Client: The target is the dihydrolipoamide acyltransferase component of a bacterial branched-chain alpha-keto acid dehydrogenase complex. The site mixes acidic side chains with hydrophobic ones across strands and loops. How does an antibody Fv cover such a surface without burying charges unpartnered?

Target sequence: MAEISFPLPDLGEGLIDATVLEWIVAVGDQVERNQPLVEVETTKSSLELPSPQAGKVLRIHGEPGDTINVGEELIVFEVADDTAGIVGTVPQEAAPKRRVRLSANLDED

Starting Fv: VH: EVQLVESGGGLVQPGRSLRLSCAASGFDFKHKAMHWVRQAPGKGLEWVSGIDGNGSRTDYADSVKGRFTISRDNAKNSLYLQMNSLRAEDTALYYCAKIYFGYSPDGERYMYWGQGTLVTVSS VL: DIQMTQSPSSLSASVGDRVTITCRASQSIGSNLNWFQHKPGKAPKLLIYGGTNLQSGVPSRFSGSGSGTDFTLTISSLQPEDFATYYCQQWKSILRRTFGQGTKLEIK

Co-folded model of the target and the binder:
């Protein structure tokens, strides 16, 4: 088993932080790629952050009402060892920026 | 090494006002929602009020809404509770509280509070 | 508003007994629930976070279960030091951190 950290992603438009409004998942939950994790609020809008991958939620950072900076650890997953190669890469902070809701336009639910 | 130090409690008559303060250290205060929690003699814990990290949202228990105002000064790492129109039922030990509920290597999964400040509302 | 109702409000039990305390939320809170132990003259102590997770340093006789609206704290074999008042507390609300009214556990 390996751990993958998912930081608060780049929210675009010069936004540097967000306020946690509501956690949709909890410690111990098994989540899927694109599953909604948390609703956050910026100075511009509220948005739902989707999971970047499947895994079991190990840790959650930030209670409702807390602010979290972009790049700070938001949630940590436990993943199977066959995804451990992915753990060896830094979370996708430098990945292509997608300002469109990280919520799944590819979700069929 | 989280410290929360409450002050400003005392004995006051009904209808009067008090302002409680809480000095915070040992954590990133400006990013954390903060709360006031009280316990009246012989009673359970009661959440009183909360404020988000940047101070833009506040909320209050129904029993104090309209009479109490929570505020913060992030430059001074300080939390405040302005208590107006005090009633005998507001008599309690008041705690400044930080609730940590995440799973962290530092073991900071506690509700943190200090010794409290006693407010006694009596004629 | 999310309201938290604990049951029972008090109970007496003997050392070695299995004790169960329940907490009901007025709407779903997922697993956003903590259990606290509070002894006179001391700060409240976190026992269970996230509905089911045992806090470090808490004896394994304590366990939490449930999700959504119905939650249970269980003490599998009651010890004399477990005399205390127990609270559930929700943290799903943006700012409200509503406690249940508490359950006073008396030994014997």
């Amino acid at each position: 088993m390996a751990e993958i950290s998912f930081p608060l992603p780049d929210l675009g438009e010069g936004l540097i932080d967000a306020t946690v409004l509501e956690w949709i998942v909890a410690v111990g939950d098994q989540v899927e790629r694109n599953q909604p994790l948390v609703e956050v609020e910026t100075t511009k809008s509220s948005l739902e952050l989707p999971s970047p991958q499947a895994g079991k939620v190990l840790r959650i950072h930030g209670e409702p009402g807390d602010t979290i900076n972009v790049g700070e650890e938001l949630i940590v997953f436990e993943v199977a060892d066959d995804t451990a190669g992915i753990v060896g890469t830094v979370p996708q902070e430098a990945a292509p920026k997608r300002r469109v809701r990280l919520s799944a336009n590819l979700d069929e639910d | 090494e989280v410290q929360l130090v409450e002050s400003g409690g005392g004995l006051v008559q009904p209808g009067r006002s008090l302002r409680l303060s809480c000095a915070a250290s040992g954590f990133d205060f400006k990013h954390k929602a903060m709360h006031w929690v009280r316990q009246a003699p012989g009673k359970g814990l009661e959440w009183v009020s909360g404020i988000d990290g940047n101070g833009s949202r506040t909320d209050y228990a129904d029993s104090v809404k309209g009479r109490f105002t929570i505020s913060r000064d992030n430059a001074k790492n300080s939390l405040y509770l302005q208590m107006n129109s005090l009633r005998a039922e507001d008599t309690a030990l008041y705690y400044c509280a930080k609730i940590y509920f995440g799973y962290s290597p530092d073991g900071e999964r506690y509700m943190y509070w200090g010794q409290g400040t006693l407010v006694t509302v009596s004629s | 508003d999310i309201q938290m109702t604990q049951s029972p409000s008090s109970l007496s039990a003997s050392v070695g007994d299995r004790v169960t305390i329940t907490c009901r939320a007025s709407q779903s809170i997922g697993s956003n629930l903590n259990w606290f132990q509070h002894k006179p003259g001391k700060a409240p102590k976190l026992l269970i976070y996230g509905g089911t997770n045992l806090q470090s340093g808490v004896p394994s006789r304590f366990s939490g279960s449930g999700s959504g609206t119905d939650f249970t704290l269980t003490i599998s074999s009651l010890q004399p030091e477990d005399f205390a008042t127990y609270y559930c507390q929700q943290w799903k609300s943006i700012l409200r951190r509503t406690f249940g009214q508490g359950t006073k556990l008396e030994i014997k």

Consultant: Every structure and outcome here is computed, and no affinity is measured. Numbering runs sequentially along each chain. At the start, heavy-chain His31, Ala33 and Gly53 hydrogen-bond along the target's Gly65 to Thr67 stretch. Heavy-chain Arg57 pairs with target Glu41, and light-chain Lys92 and Arg97 pair with target Glu22 and Glu63. Each variant is compared with the template, the best design so far.

Client: Is heavy-chain Phe101→Tyr/Gly102→Phe likely to hurt the interaction?

Consultant: No, it is predicted to help, and this variant becomes the template. In CDR-H3, Phe101 lies against target Gly62 and Glu63, while Gly102 only grazes Ile60. Afterwards, Phe102 covers all three and Tyr101 also rests on Ile60. Fuller coverage of that hydrophobic side chain may explain the gain, though neither substitution is isolated.

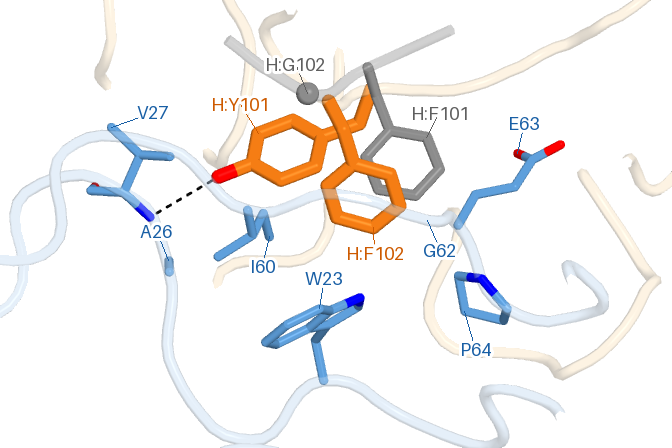
Heavy-chain Phe101→Tyr/Gly102→Phe near target Ile60, Gly62 and Glu63, with old side chains gray, new ones orange and target residues blue. Each close-up shows one of several predicted models, with close polar atoms joined by dashes; the text goes by what most predictions agree on, which may be fewer bonds.

Client: What is your verdict on heavy-chain Asn54→Asp/light-chain Ser93→Tyr: help, hindrance or neither?

Consultant: A predicted hindrance. Asn54 in CDR-H2 brushes target Thr19 and Thr67, whereas Asp54 keeps only the Thr67 contact. Position 93 skims target Pro64 either way, and the pose shifts. Extra negative charge may suit this acidic surface poorly, but the tyrosine could also be responsible.

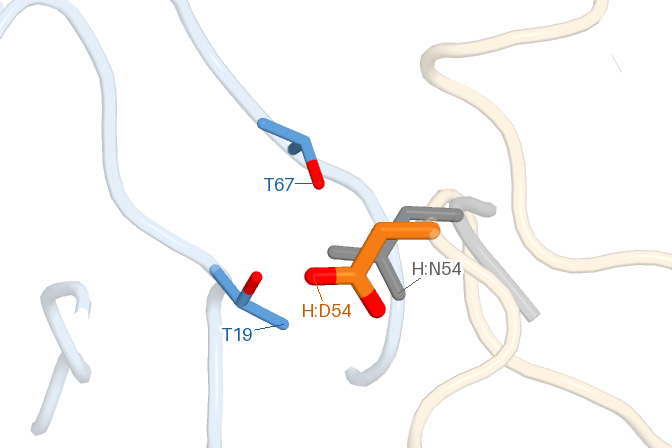
Heavy-chain Asn54→Asp beside target Thr19 and Thr67.

Client: Does light-chain Asn53→Ile/Arg97→Tyr impair binding?

Consultant: Yes, predicted binding is impaired. Position 53 stays against target Val27. Arg97 in CDR-L3 forms a salt bridge with target Glu63 and a hydrogen bond to the Pro64 backbone, but Tyr97 offers only a hydrogen bond to Glu63. Light-chain Ile94 gains packing on target Pro64 and Gly65, apparently too little to compensate.

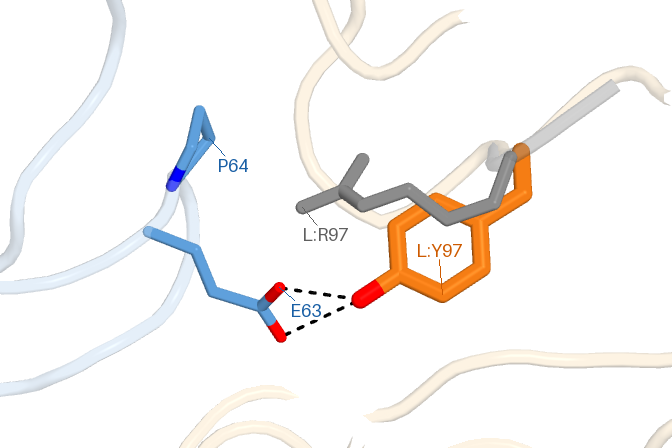
Light-chain Arg97→Tyr beside target Glu63 and Pro64.

Client: True or false: relative to the template, heavy-chain Ile99→Arg would favor binding.

Consultant: False; it is predicted to disfavor binding strongly. Ile99 makes only glancing contact with target Glu63, and with arginine no reliable bound arrangement emerges. An acid nearby does not guarantee that a base fits. This one may crowd neighboring heavy-chain Lys98, which already pairs with Glu63.

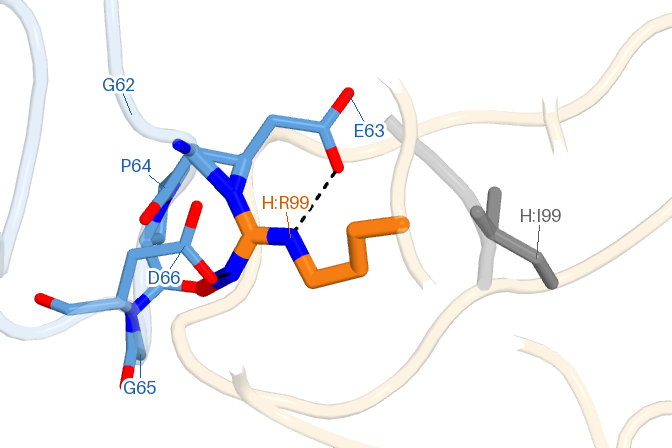
Heavy-chain Ile99→Arg near target Glu63, Pro64 and Asp66.

Client: How would you characterise the impact of heavy-chain Tyr101→Asn/Phe102→Leu on the bound state?

Consultant: The modelled bound state is about as stable, so the template stays. Asn101 gives up target Ile60, while Leu102 retains Ile60 and Glu63 but loses Gly62. Both gain hydrogen bonds to Glu63 involving backbone, and light-chain Arg97 loses its salt bridge there. The changes seem to cancel, suggesting that these rings are replaceable.

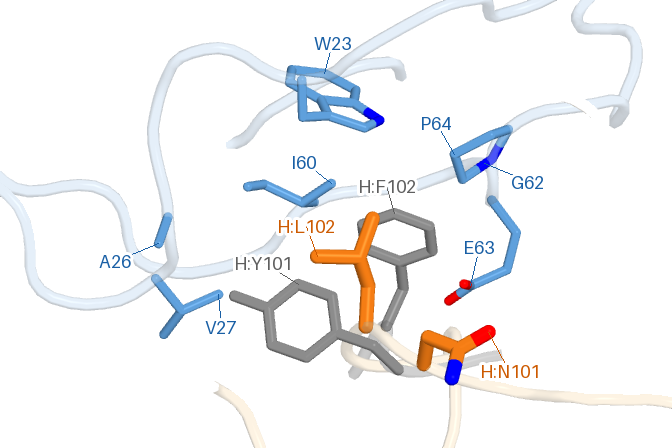
Heavy-chain Tyr101→Asn/Phe102→Leu near target Ile60, Gly62 and Glu63.

Client: Does light-chain Ile94→Leu give the target a stronger partner than the template?

Consultant: No, an equivalent one by prediction, and it is not kept. Both isomers sit against target Leu21, a natural hydrophobic match. Leucine also reaches target Pro64, without evident benefit.

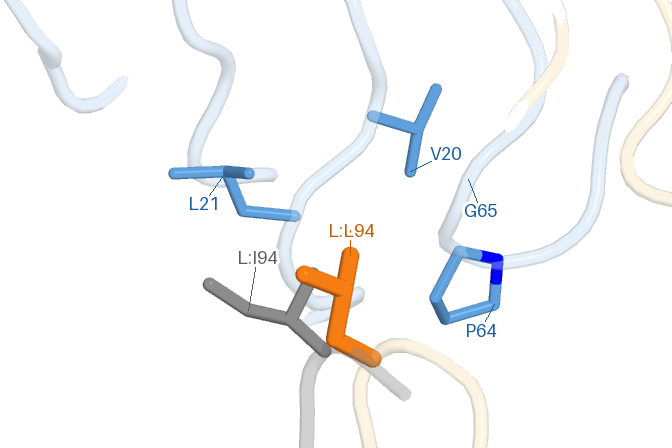
Light-chain Ile94→Leu beside target Leu21 and Pro64.

Client: Is heavy-chain Ile99→Ser likely to hurt the interaction?

Consultant: No, the predicted interaction stays about the same, as does the template. Serine, like isoleucine, only brushes target Glu63. Hydrophobic bulk at this position appears to contribute little.

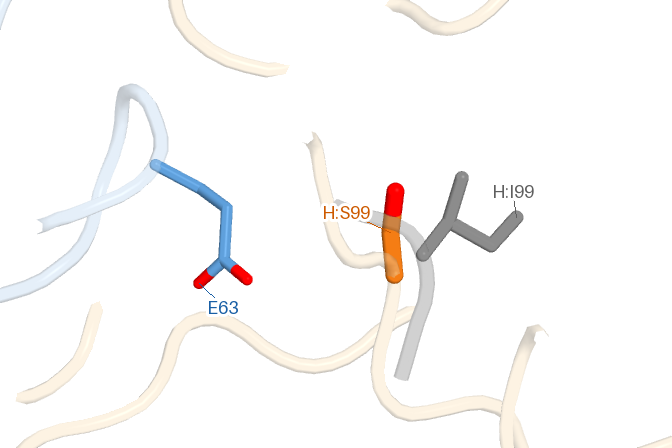
Heavy-chain Ile99→Ser beside target Glu63.

Client: Is heavy-chain Ala33→Asn/Phe102→Gly a help, a hindrance or neither?

Consultant: A major predicted hindrance, leaving no dependable pose. Ala33 in CDR-H1 fits against target Gly65 and makes a backbone hydrogen bond with Asp66, so asparagine may be too large for such a close approach. Glycine also removes the ring covering target Ile60, Gly62 and Glu63. The starting design docks with Gly102, which casts suspicion on Asn33 without proving it responsible.

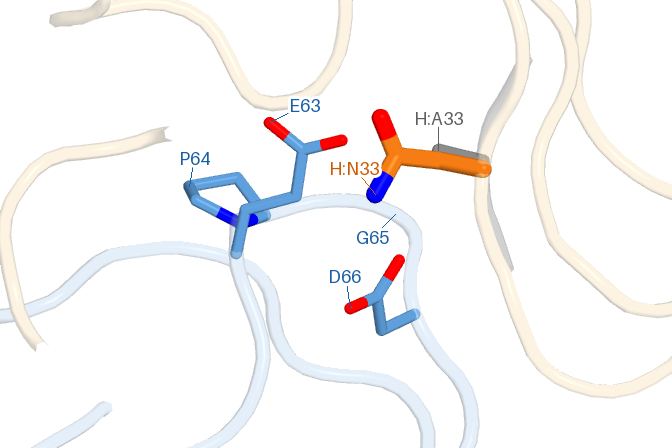
Heavy-chain Ala33→Asn near target Gly65 and Asp66, with the variant laid onto the template's pose.

Client: Does heavy-chain His35→Tyr/Lys98→Asn impair binding?

Consultant: Yes, severely in the prediction, which finds no convincing complex. Lys98 bridges target Glu63 and Asp66, and short, neutral asparagine cannot balance those charges. His35 only grazes Glu63, but a larger tyrosine might crowd the same spot. Either could contribute.

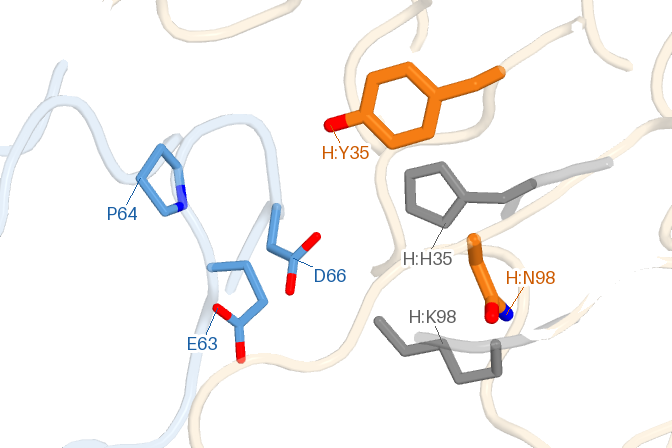
Heavy-chain His35→Tyr/Lys98→Asn near target Glu63, Pro64 and Asp66.

Client: True or false: heavy-chain Ile99→Thr/light-chain Arg97→Tyr would favor binding.

Consultant: False; it is expected to disfavor binding. Thr99 turns a faint contact with target Glu63 into a hydrogen bond, while Tyr97 again trades arginine's salt bridge and backbone bond for a hydrogen bond to Glu63. Light-chain Ile94 gains target Pro64 and Gly65, and light-chain Asn53 loses Val27. Both Tyr97 variants fare worse, which points toward keeping arginine, although neither changes it alone.

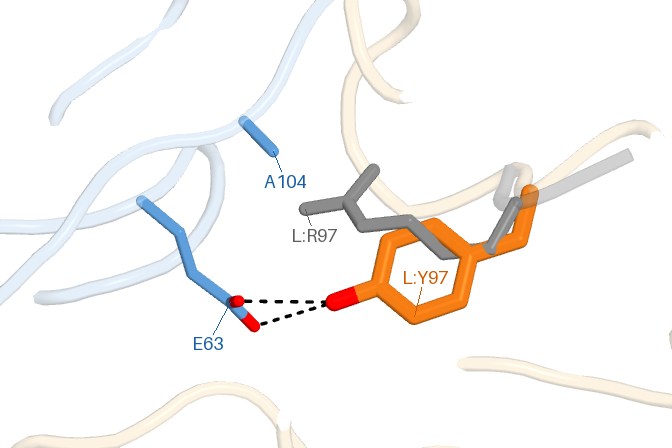
Light-chain Arg97→Tyr with target Glu63 and Ala104, the template laid onto the variant's pose.

Client: What does heavy-chain Arg57→Gly/light-chain Tyr49→Trp do to the bound state?

Consultant: The modelled bound state is destabilised. Glycine abandons the salt bridge to target Glu41, and framework position 49 only skims target Val27 with either ring. The pose shifts, and the light chain loses both the Asn53 packing on Val27 and the Arg97 salt bridge to Glu63. Arg57 may therefore help hold the orientation, though tryptophan's role is unresolved.

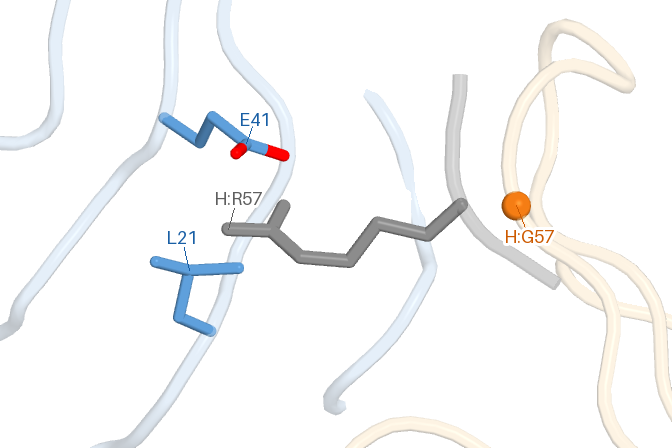
Heavy-chain Arg57→Gly near target Leu21 and Glu41.

Client: Does heavy-chain Pro105→Tyr/light-chain Ile94→Val make a stronger partner?

Consultant: No, a far weaker one by prediction, with no settled pose. Valine shortens the side chain resting on target Leu21, while Pro105 has no consistent target contact to lose. The contacts hardly explain so large a drop; proline may help shape CDR-H3.

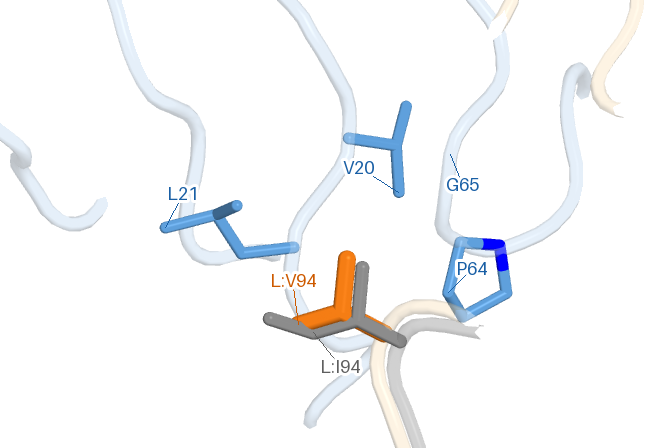
Light-chain Ile94→Val near target Leu21 and Pro64.

Client: Is heavy-chain Tyr100→Lys/light-chain Asn32→Gly likely to hurt?

Consultant: Yes, it is predicted to hurt badly, and no trustworthy docking remains. Tyr100 lies against target Glu63, and Asn32 lightly touches target Trp23. Lysine offers a complementary charge but loses the ring's broad surface, while glycine may loosen CDR-L1. Their effects cannot be separated.

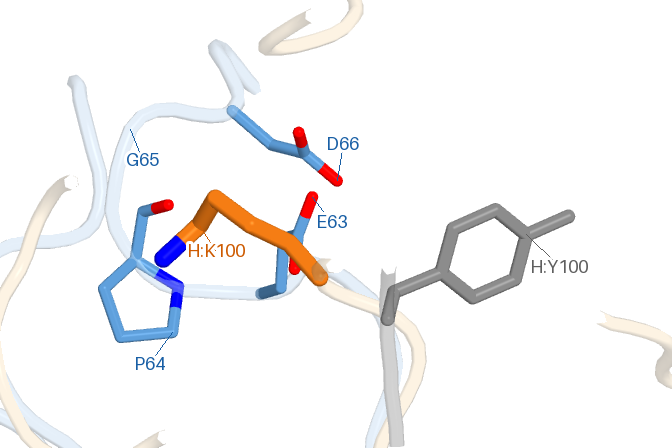
Heavy-chain Tyr100→Lys near target Glu63 and Asp66, with the variant laid onto the template's pose.

Client: What is your verdict on heavy-chain His31→Lys?

Consultant: A predicted help, and it joins the template. Lysine preserves histidine's packing on target Thr67 and the hydrogen bond between their backbones. It adds a salt bridge to target Asp17 and regains a hydrogen bond to Asn69 seen in the starting design. As the only substitution, it earns the credit, probably because its long, charged side chain reaches a further acid without sacrificing existing contacts.

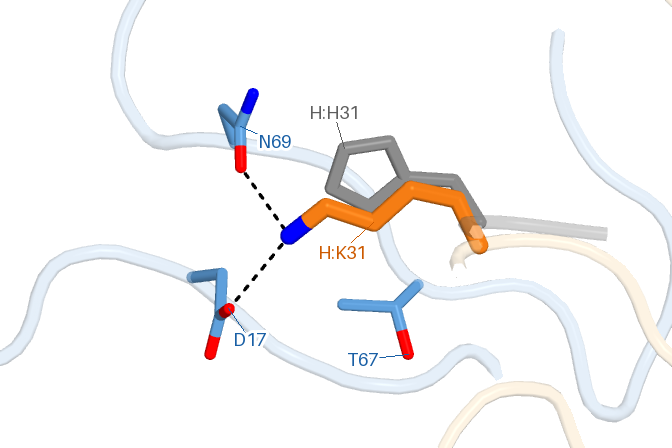
Heavy-chain His31→Lys beside target Asp17, Thr67 and Asn69.

Client: Does light-chain Gly30→Arg/Ser93→Phe impair binding?

Consultant: No, it improves predicted binding, and both substitutions enter the template. Gly30 in CDR-L1 has no stable contact, whereas arginine pairs with target Glu22 and lies against Ile24. Phe93 keeps serine's faint contact with target Pro64 and also brushes Leu21, and heavy-chain Phe102 picks up packing on target Gly62. Arginine's charge and long aliphatic stem look like the main contribution, but that is an inference.

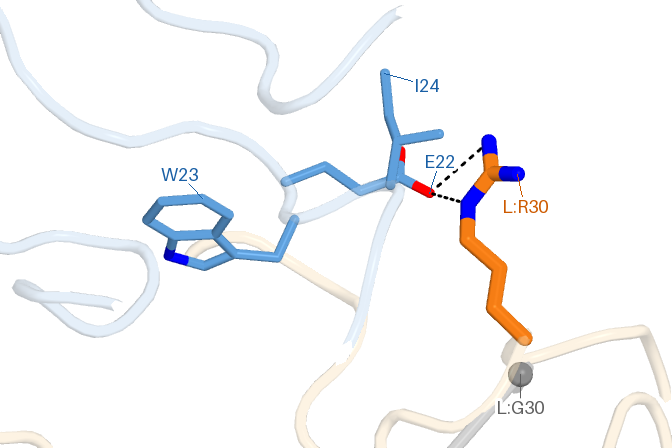
Light-chain Gly30→Arg beside target Glu22, Trp23 and Ile24.

Client: True or false: heavy-chain Ile99→Arg/light-chain Asn32→Lys would favor binding.

Consultant: False; it is predicted to disfavor binding greatly. Arg99 forms a salt bridge with target Glu63, where isoleucine has no steady contact in this template. Lys32 keeps asparagine's hydrogen bond to the target Trp23 backbone, packs against that residue and pairs with Glu22. Heavy-chain Lys31 gains target Glu72 but loses Asn69, and heavy-chain Lys98 loses its bridges to both Glu63 and Asp66. Given the earlier Arg99 result, the arginine plausibly displaces a better placed charge.

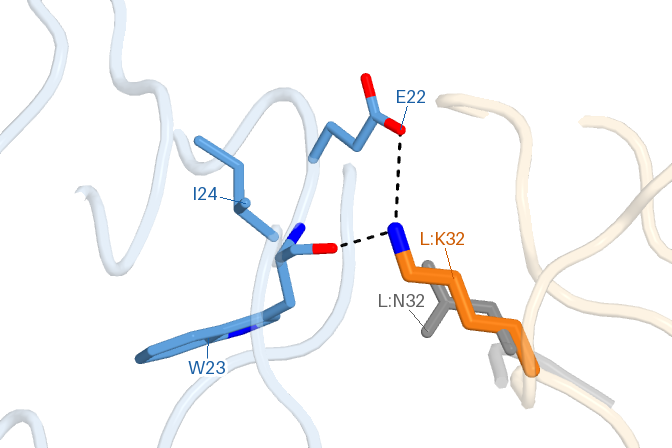
Light-chain Asn32→Lys beside target Glu22, Trp23 and Ile24.

Client: Which design comes out best overall?

Consultant: The one carrying heavy-chain His31→Lys/Phe101→Tyr/Gly102→Phe and light-chain Gly30→Arg/Ser93→Phe. It is predicted to bind far better than the start, with a confidently modelled interface.

Its sequence: VH: EVQLVESGGGLVQPGRSLRLSCAASGFDFKKKAMHWVRQAPGKGLEWVSGIDGNGSRTDYADSVKGRFTISRDNAKNSLYLQMNSLRAEDTALYYCAKIYYFYSPDGERYMYWGQGTLVTVSS VL: DIQMTQSPSSLSASVGDRVTITCRASQSIRSNLNWFQHKPGKAPKLLIYGGTNLQSGVPSRFSGSGSGTDFTLTISSLQPEDFATYYCQQWKFILRRTFGQGTKLEIK

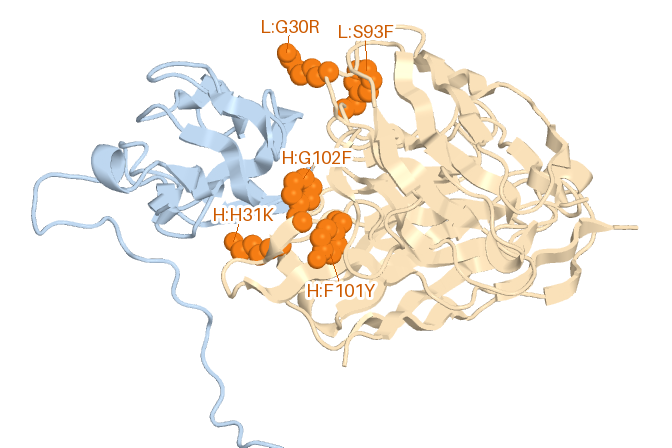
The whole final complex, with the target pale blue, the binder pale orange and side chains that differ from the start as orange spheres.

Client: So what does this target want from a binder?

Consultant: The predictions favor long, positive side chains placed to meet particular target acids: heavy-chain Lys31 for Asp17, Arg57 for Glu41 and Lys98 for Glu63 and Asp66, with light-chain Arg30 for Glu22 and Arg97 for Glu63.

They also favor close packing between those charges. Heavy-chain Ala33 and Gly53 stay small against the target's Gly65 and Asp66, Tyr100 covers Glu63, and Phe102 spans Trp23 and Ile60 through Glu63, although Leu102 paired with Asn101 is tolerated. In the light chain, Trp91 rests on target Trp23 and Pro64, and isoleucine or leucine at 94 suits Leu21.

They disfavor arginine at heavy-chain 99, even when it forms a salt bridge. With less certainty, since these come from paired substitutions, they argue against removing established basic residues, enlarging heavy-chain Ala33, adding an acid at heavy-chain 54, or replacing heavy-chain Tyr100 or Pro105. Added charge looks most useful where it reaches a target acid while leaving the existing network intact.